Residue substitutions in a minibinder against Hypoxic response protein 1

The target was Hypoxic response protein 1 from Planctomycetota.

Target sequence: MSLVRDVLAGKGRNVATVPLGANALDAVQVMHDRRIGAVVVMDGEEIAGIFTERDVMNRIVFEGRDAADTPIRDVMTDKVAFVVPHTSLETCRTIMTRHKLRHLPVIEAGKLVGIISAGDILARELKDSEETIRYLHEYMHGGV

Starting binder sequence: DMEELFEEFKPMPKKFAKRFIESFGGDDDGDDDNIDDEELVELMAELSMMLDLPKFLMELVKEEEKKQ

Computed backbone of the complex, before any changes:
Amino acid sequence: MSLVRDVLAGKGRNVATVPLGANALDAVQVMHDRRIGAVVVMDGEEIAGIFTERDVMNRIVFEGRDAADTPIRDVMTDKVAFVVPHTSLETCRTIMTRHKLRHLPVIEAGKLVGIISAGDILARELKDSEETIRYLHEYMHGGV
Amino acid sequence: DMEELFEEFKPMPKKFAKRFIESFGGDDDGDDDNIDDEELVELMAELSMMLDLPKFLMELVKEEEKKQ
Repeated sequence: MSLVRDVLAGKGRNVATVPLGANALDAVQVMHDRRIGAVVVMDGEEIAGIFTERDVMNRIVFEGRDAADTPIRDVMTDKVAFVVPHTSLETCRTIMTRHKLRHLPVIEAGKLVGIISAGDILARELKDSEETIRYLHEYMHGGV
Repeated sequence: DMEELFEEFKPMPKKFAKRFIESFGGDDDGDDDNIDDEELVELMAELSMMLDLPKFLMELVKEEEKKQ
């Protein structure tokens, strides 16, 4: 059974943040420079929200806003659920579907240590399923 | 028949992978990785079933071995 920490080990613990006082352009620049699709918005040590490429498309570009003049708090997703490194991927899927979330910040000892996406979880669990299928094939055909 | 069940489920990870790439990978020209929330829920449910079916087959294998 794969855990959040297994996903982070594969993708890395590369999580980027912007402060709550940032504008949307600041966040877009971070996403561009680090080649990531989401940033965590921080209010001091607390998670205030998440801002994503989907938010750029839907809440900046589609709505005709100037990113440099738009406070991040006006366009971020402020309904955030978090998980810990030993959380199962099954629990993550339940949280995501129940709350319609596509990203989950990962907290360890009160500190943000990563972020995982729906795509990260699906890719990891698809890999796990393929390994199980391969094992069953070997078992049925006398493999090792 | 376990062999028939296995052969039915064997291609499922590849079928799911195709949908996953179309939904998230974006290599298909003109298709963006832009699924809505309902589609994401459906993919999550399909993945859950896909993960449960191999586990079920493993339990049947173990039960078959115990009868021998």

All structures and binding outcomes described here were computed rather than measured.

The first round introduced F6Y/L47N into the binder. Phe6, in the first helix, lay against target Ile133, Leu136, His137 and Met140, and Leu47, in the second, against target Leu122 and Glu125. The pair was predicted to impair binding, and the starting design remained the parent sequence. No reliable pose emerged, but a polar asparagine may have been a poor partner for Leu122.

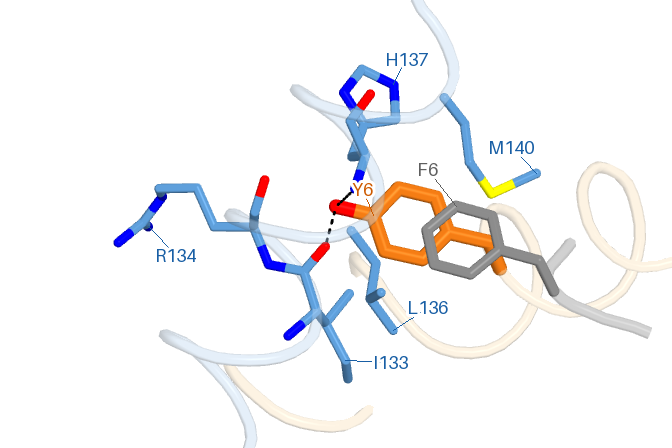
F6Y near target Ile133, Leu136, His137 and Met140, with the old side chain gray, the new one orange and target residues blue. Throughout, dashed lines are the polar contacts of just the one model drawn; the description keeps to bonds found in a majority of the models.

Round 2 tested M50L/E65Y in the second helix, where Met50 touched target Leu126 and Glu65 hydrogen-bonded to target Tyr139. Predicted affinity was lower. The variant could not be placed with confidence, so loss of the glutamate's bond was only a possible cause.

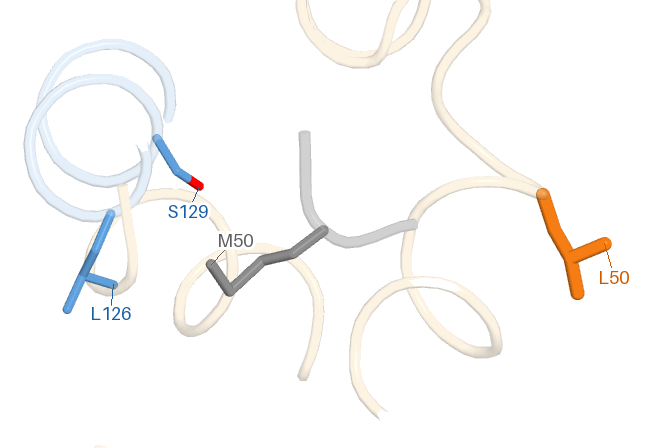
M50L, overlaid on the parent's pose, near target Leu126 and Ser129.

In round 3, E3M/L47A replaced Glu3, which grazed target Met140 and His141, and Leu47, the partner of target Leu122 and Glu125. The variant was inferior by the score. Its pose was uncertain, though alanine, like asparagine, would offer Leu122 less nonpolar surface.

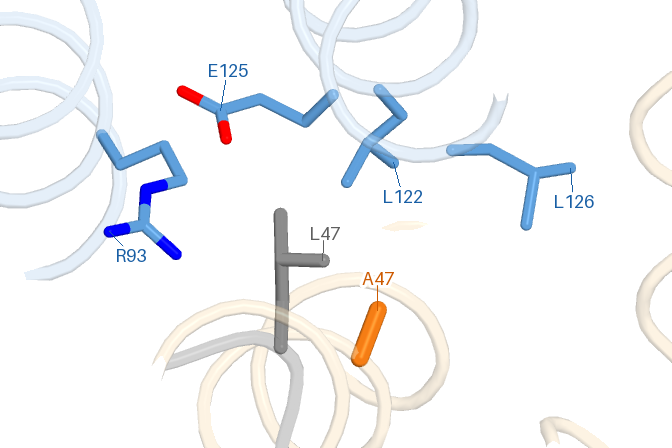
L47A near target Arg93, Leu122, Glu125 and Leu126.

Round 4, E3Y/S48W, put aromatic rings at two marginal contacts, Glu3 beside target Met140 and His141 and Ser48 beside target Arg93. This was predicted to destabilize the complex. Without a dependable pose, neither ring could be singled out.

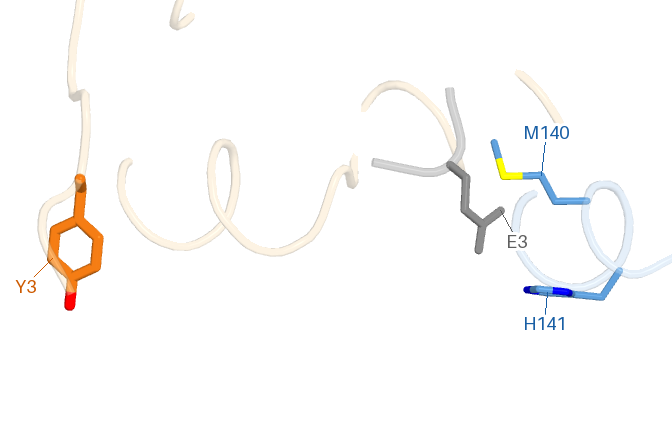
E3Y, overlaid on the parent's pose, near target Met140 and His141.

M2L/E65F followed in round 5. Met2 only brushed target Met140, while Glu65 was bonded to target Tyr139. Predicted affinity fell, and the parent sequence again stayed in place. Phenylalanine could not keep that hydrogen bond, but the model was too uncertain to establish a cause.

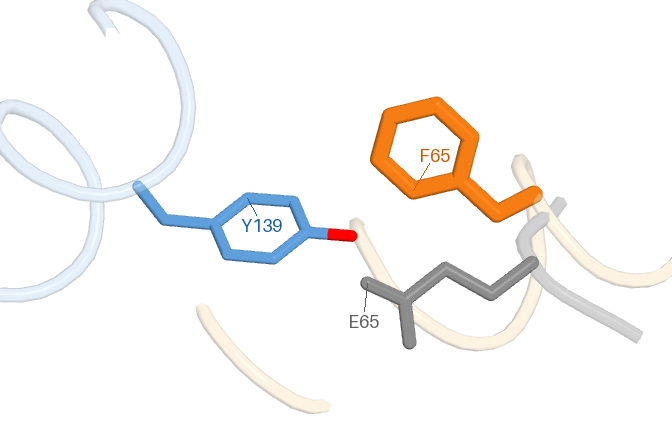
E65F, overlaid on the parent's pose, near target Tyr139.

Round 6 combined F6Y/D33P. Phe6 occupied the target patch around Leu136, and Asp33, in the loop between the binder's helices, had no lasting contact. The pair was predicted to improve binding and was carried forward. Tyr6 kept most of the ring's packing and hydrogen-bonded to target His137, while the Pro33 backbone bonded to target Arg54. Proline may have steadied the loop, although neither substitution was tested alone. The result also cast suspicion on L47N in the first round.

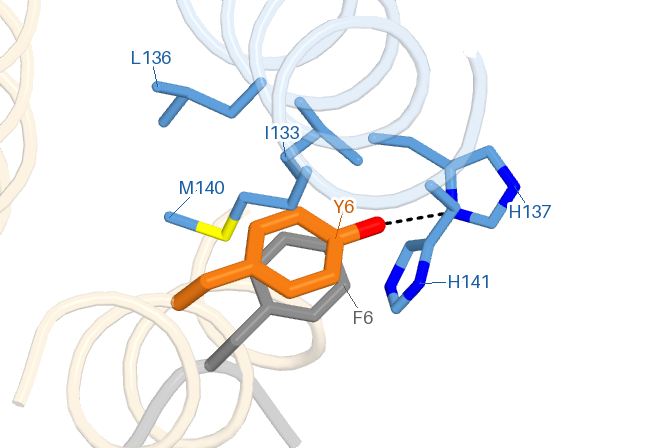
F6Y near target Ile133, Leu136, His137 and Met140.

In round 7, S48E/P54R changed two second-helix residues that by then made only glancing contact, Ser48 with target Arg93 and Pro54 with target Thr132. The variant was far superior by the score and became the parent sequence. Glu48 formed a salt bridge with Arg93. The binder's new Arg54 formed another with target Glu125, hydrogen-bonded to that residue's backbone and to Ser129, and lay against Thr132. Complementary charges probably contributed, as may the removal of a proline from a helix. Tyr6 lost its bond to His137, suggesting that it was dispensable.

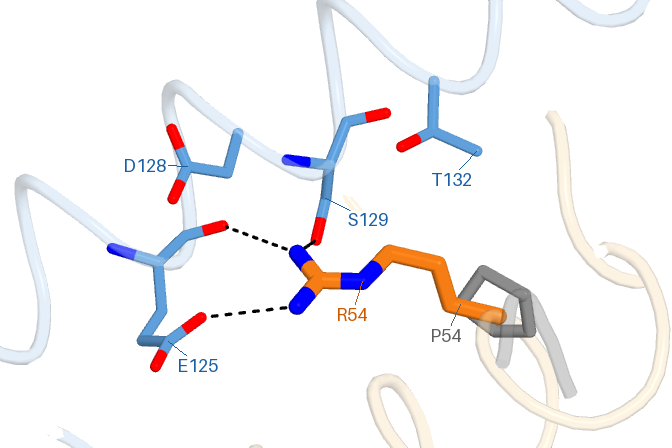
P54R near target Glu125, Ser129 and Thr132.

Round 8 tried K10R/L51K. Lys10, in the first helix, scarcely reached target Ile133, and Leu51, in the second, rested on target Arg93 and Glu125. Predicted affinity was much lower. Arg10 added no contact, Lys51 touched only Glu125, and binder Arg54 lost its hydrogen bonds to the Glu125 backbone and Ser129. A further positive charge near these two arginines, target Arg93 and binder Arg54, may have been unfavorable.

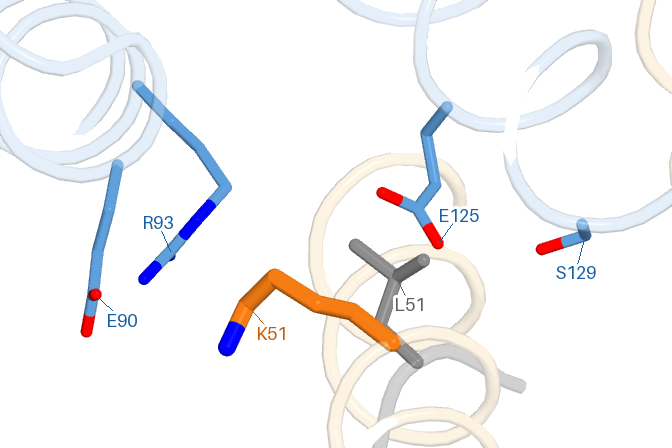
L51K near target Arg93, Glu125 and Ser129.

Round 9 made E3H/L47K, at the peripheral Glu3 near target Met140 and at Leu47 against target Leu122 and Glu125. The pair was predicted to impair binding severely. No credible pose was found, but lysine was a third replacement less hydrophobic than leucine, consistent with a need for nonpolar packing at position 47.

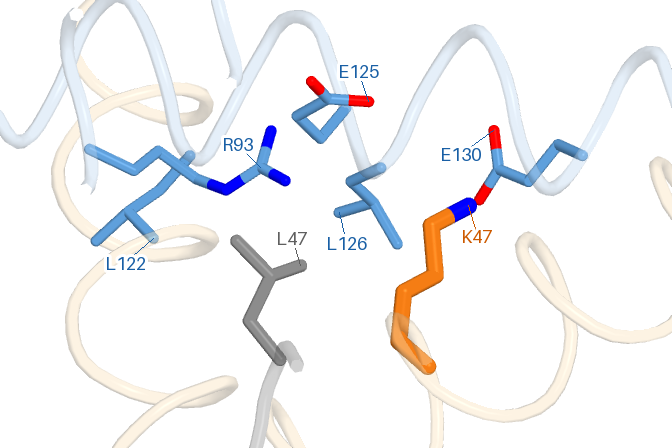
L47K, overlaid on the parent's pose, near target Arg93, Leu122 and Glu125.

In round 10, D31R/E48Y replaced the loop's Asp31, which hydrogen-bonded to the backbone of target Gly37, and Glu48, which paired with target Arg93. By the score, the variant was far inferior. Its placement was unresolved, though removing two acids plausibly cost both interactions.

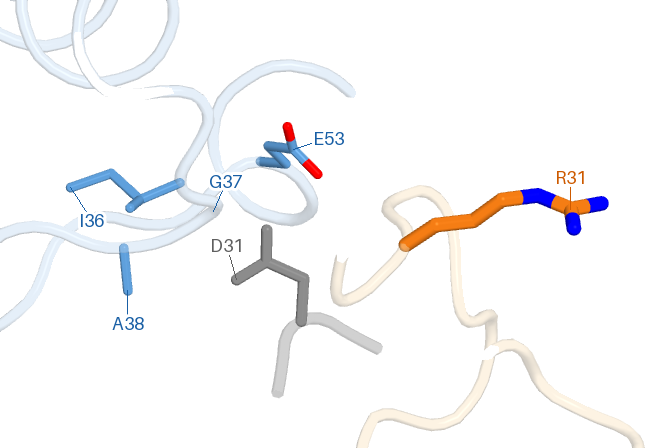
D31R, overlaid on the parent's pose, near target Gly37 and Glu53.

Round 11 introduced E48W/E65V, at the salt bridge to target Arg93 and the contact with target Tyr139. The pair was predicted to destabilize the complex greatly. There was no trustworthy pose to inspect, but tryptophan, like tyrosine, could not supply a countercharge for Arg93.

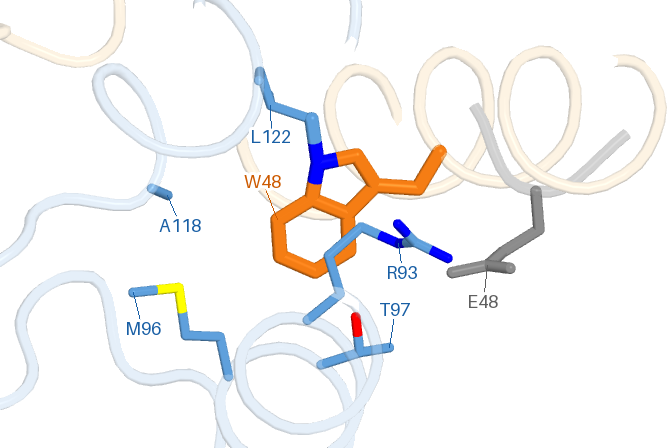
E48W near target Arg93, Met96 and Thr97.

D28E/V61I was tested in round 12. Asp28 had no persistent contact from the loop, and Val61, late in the second helix, touched target Tyr139. Predicted affinity was essentially unchanged, so the parent sequence was kept. Glu28 remained unengaged. Ile61 also reached target Leu136, but binder Met58 lost that contact, perhaps making the exchange an even one.

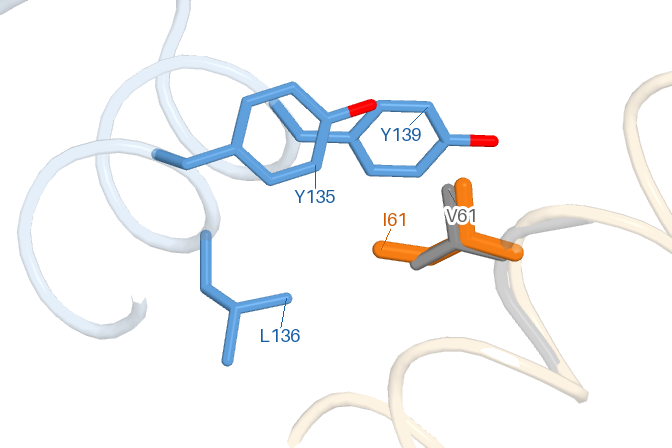
V61I near target Tyr135, Leu136 and Tyr139.

Round 13 brought K10G/A17I to the first helix, where Lys10 grazed target Ile133 and Ala17 met target Leu126. The variant scored as markedly inferior. Ile17 kept Leu126 and added target Glu130, while binder Arg54 and Glu64 each lost a hydrogen bond. These shifts hardly explained so large a drop, and glycine may have weakened the helix itself.

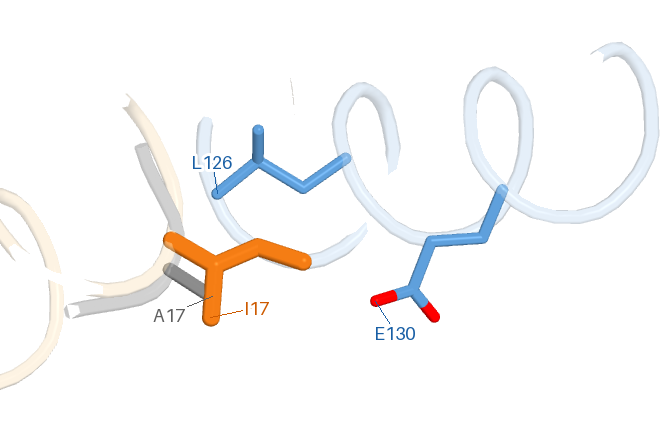
A17I near target Leu126 and Glu130.

In round 14, P13V/I35V replaced Pro13, a first-helix residue against target Ser129 and Ile133, and Ile35, whose loop backbone bonded to target Arg102. Predicted affinity was higher, and both substitutions entered the parent sequence. Val13 kept the same partners, binder Lys10 settled onto Ile133, and the Val35 backbone bonded to target Arg54 as well as Arg102. A more regular helix or a better-seated loop could have been responsible.

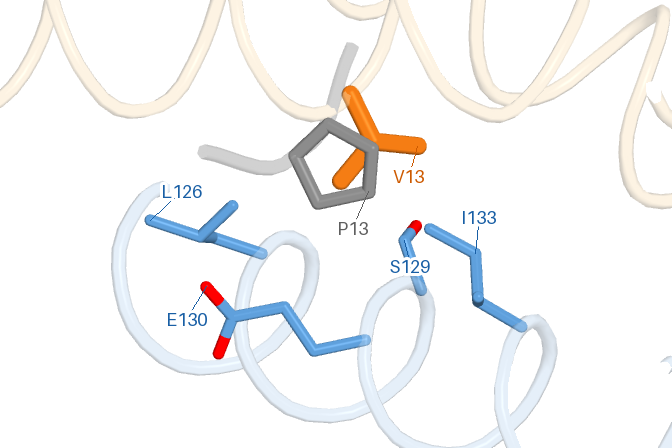
P13V near target Ser129 and Ile133.

Round 15 examined A17K/M58L. Ala17 touched target Leu126, and Met58 spanned target Thr132, Tyr135 and Leu136. The pair was predicted to leave binding about the same and was not retained. Lys17 gained a salt bridge to target Glu130, but Leu58 no longer reached Leu136, and binder Arg54 traded its bonds with Glu125 and Ser129 for one with Thr132. Gains and losses may have cancelled.

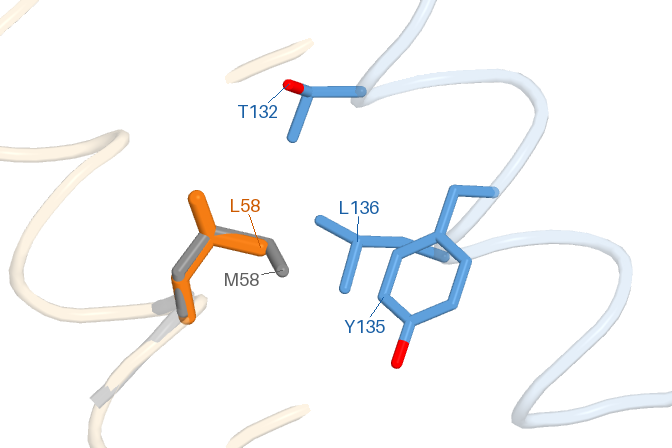
M58L near target Thr132, Tyr135 and Leu136.

Round 16 used F9L/A17K in the first helix, with Phe9 covering target Ser129, Thr132 and Ile133 and Ala17 beside target Leu126. The variant was comparable by the score, leaving the parent sequence unchanged. Lys17 again paired with Glu130, while the smaller Leu9 touched only Ile133. The bridge was either worth little or offset by the lost packing.

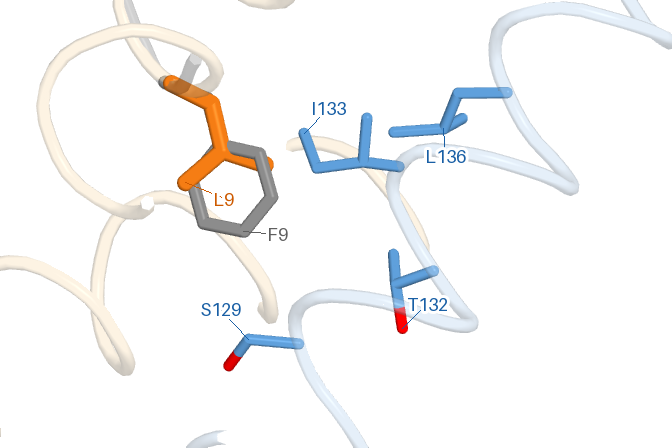
F9L near target Ser129, Thr132 and Ile133.

In round 17, E3K/G30L altered Glu3, at the edge of target Met140, and Gly30, a loop residue then without a stable contact. The complex was predicted to be about as stable as before, and neither substitution was kept. Lys3 stayed peripheral. Leu30 lay on target Gly119 and bonded through its backbone to Ser117, but the loop lost two other backbone bonds and brought binder Asp31 near the like charge of target Asp120, possibly erasing any gain.

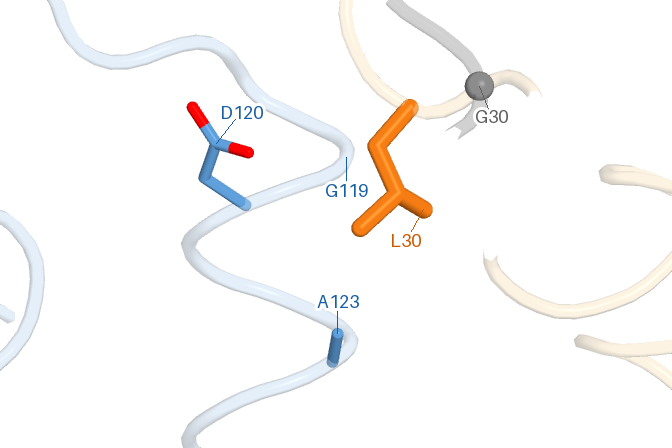
G30L near target Gly119, Asp120 and Ala123.

The best design came from round 14. It carried F6Y/P13V/D33P/I35V/S48E/P54R, had a confidently modelled interface, and was far superior to the starting design by the score.

Final binder sequence: DMEELYEEFKPMVKKFAKRFIESFGGDDDGDDPNVDDEELVELMAELEMMLDLRKFLMELVKEEEKKQ

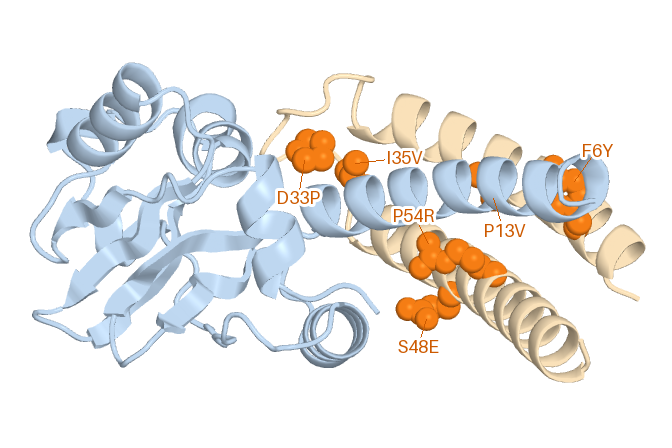
The final complex, with the target pale blue, the binder pale orange and the substituted side chains as orange spheres.

The predictions favored two binder helices laying largely nonpolar side chains along the target from Ala118 to Met140. Aromatic residues at binder positions 16, 20 and 24 covered the region of target Leu122, supported by Leu40, Met44 and Leu47, although only the last of these was varied. Tyr6, Phe9, Val13, Leu57, Met58 and Val61 covered the stretch from target Ser129 to Met140. The largest predicted gain came with paired charges, an acid at binder position 48 for target Arg93 and an arginine at 54 for target Glu125. The loop backbone bonded to target Arg54 and Arg102, and binder Asp37 gave Arg102 a countercharge.

The predictions disfavored variants with small or polar residues at binder position 47, aromatic rings at 48, lysine at 51, glycine or arginine at 10, or loss of Glu65. Because every substitution came with a partner, these cautions are inferences, firmest where the pattern recurred. Added contacts at positions 17, 30 and 61 brought no net predicted gain, so the predictions favored new interactions that left the main packing and charge pairs intact.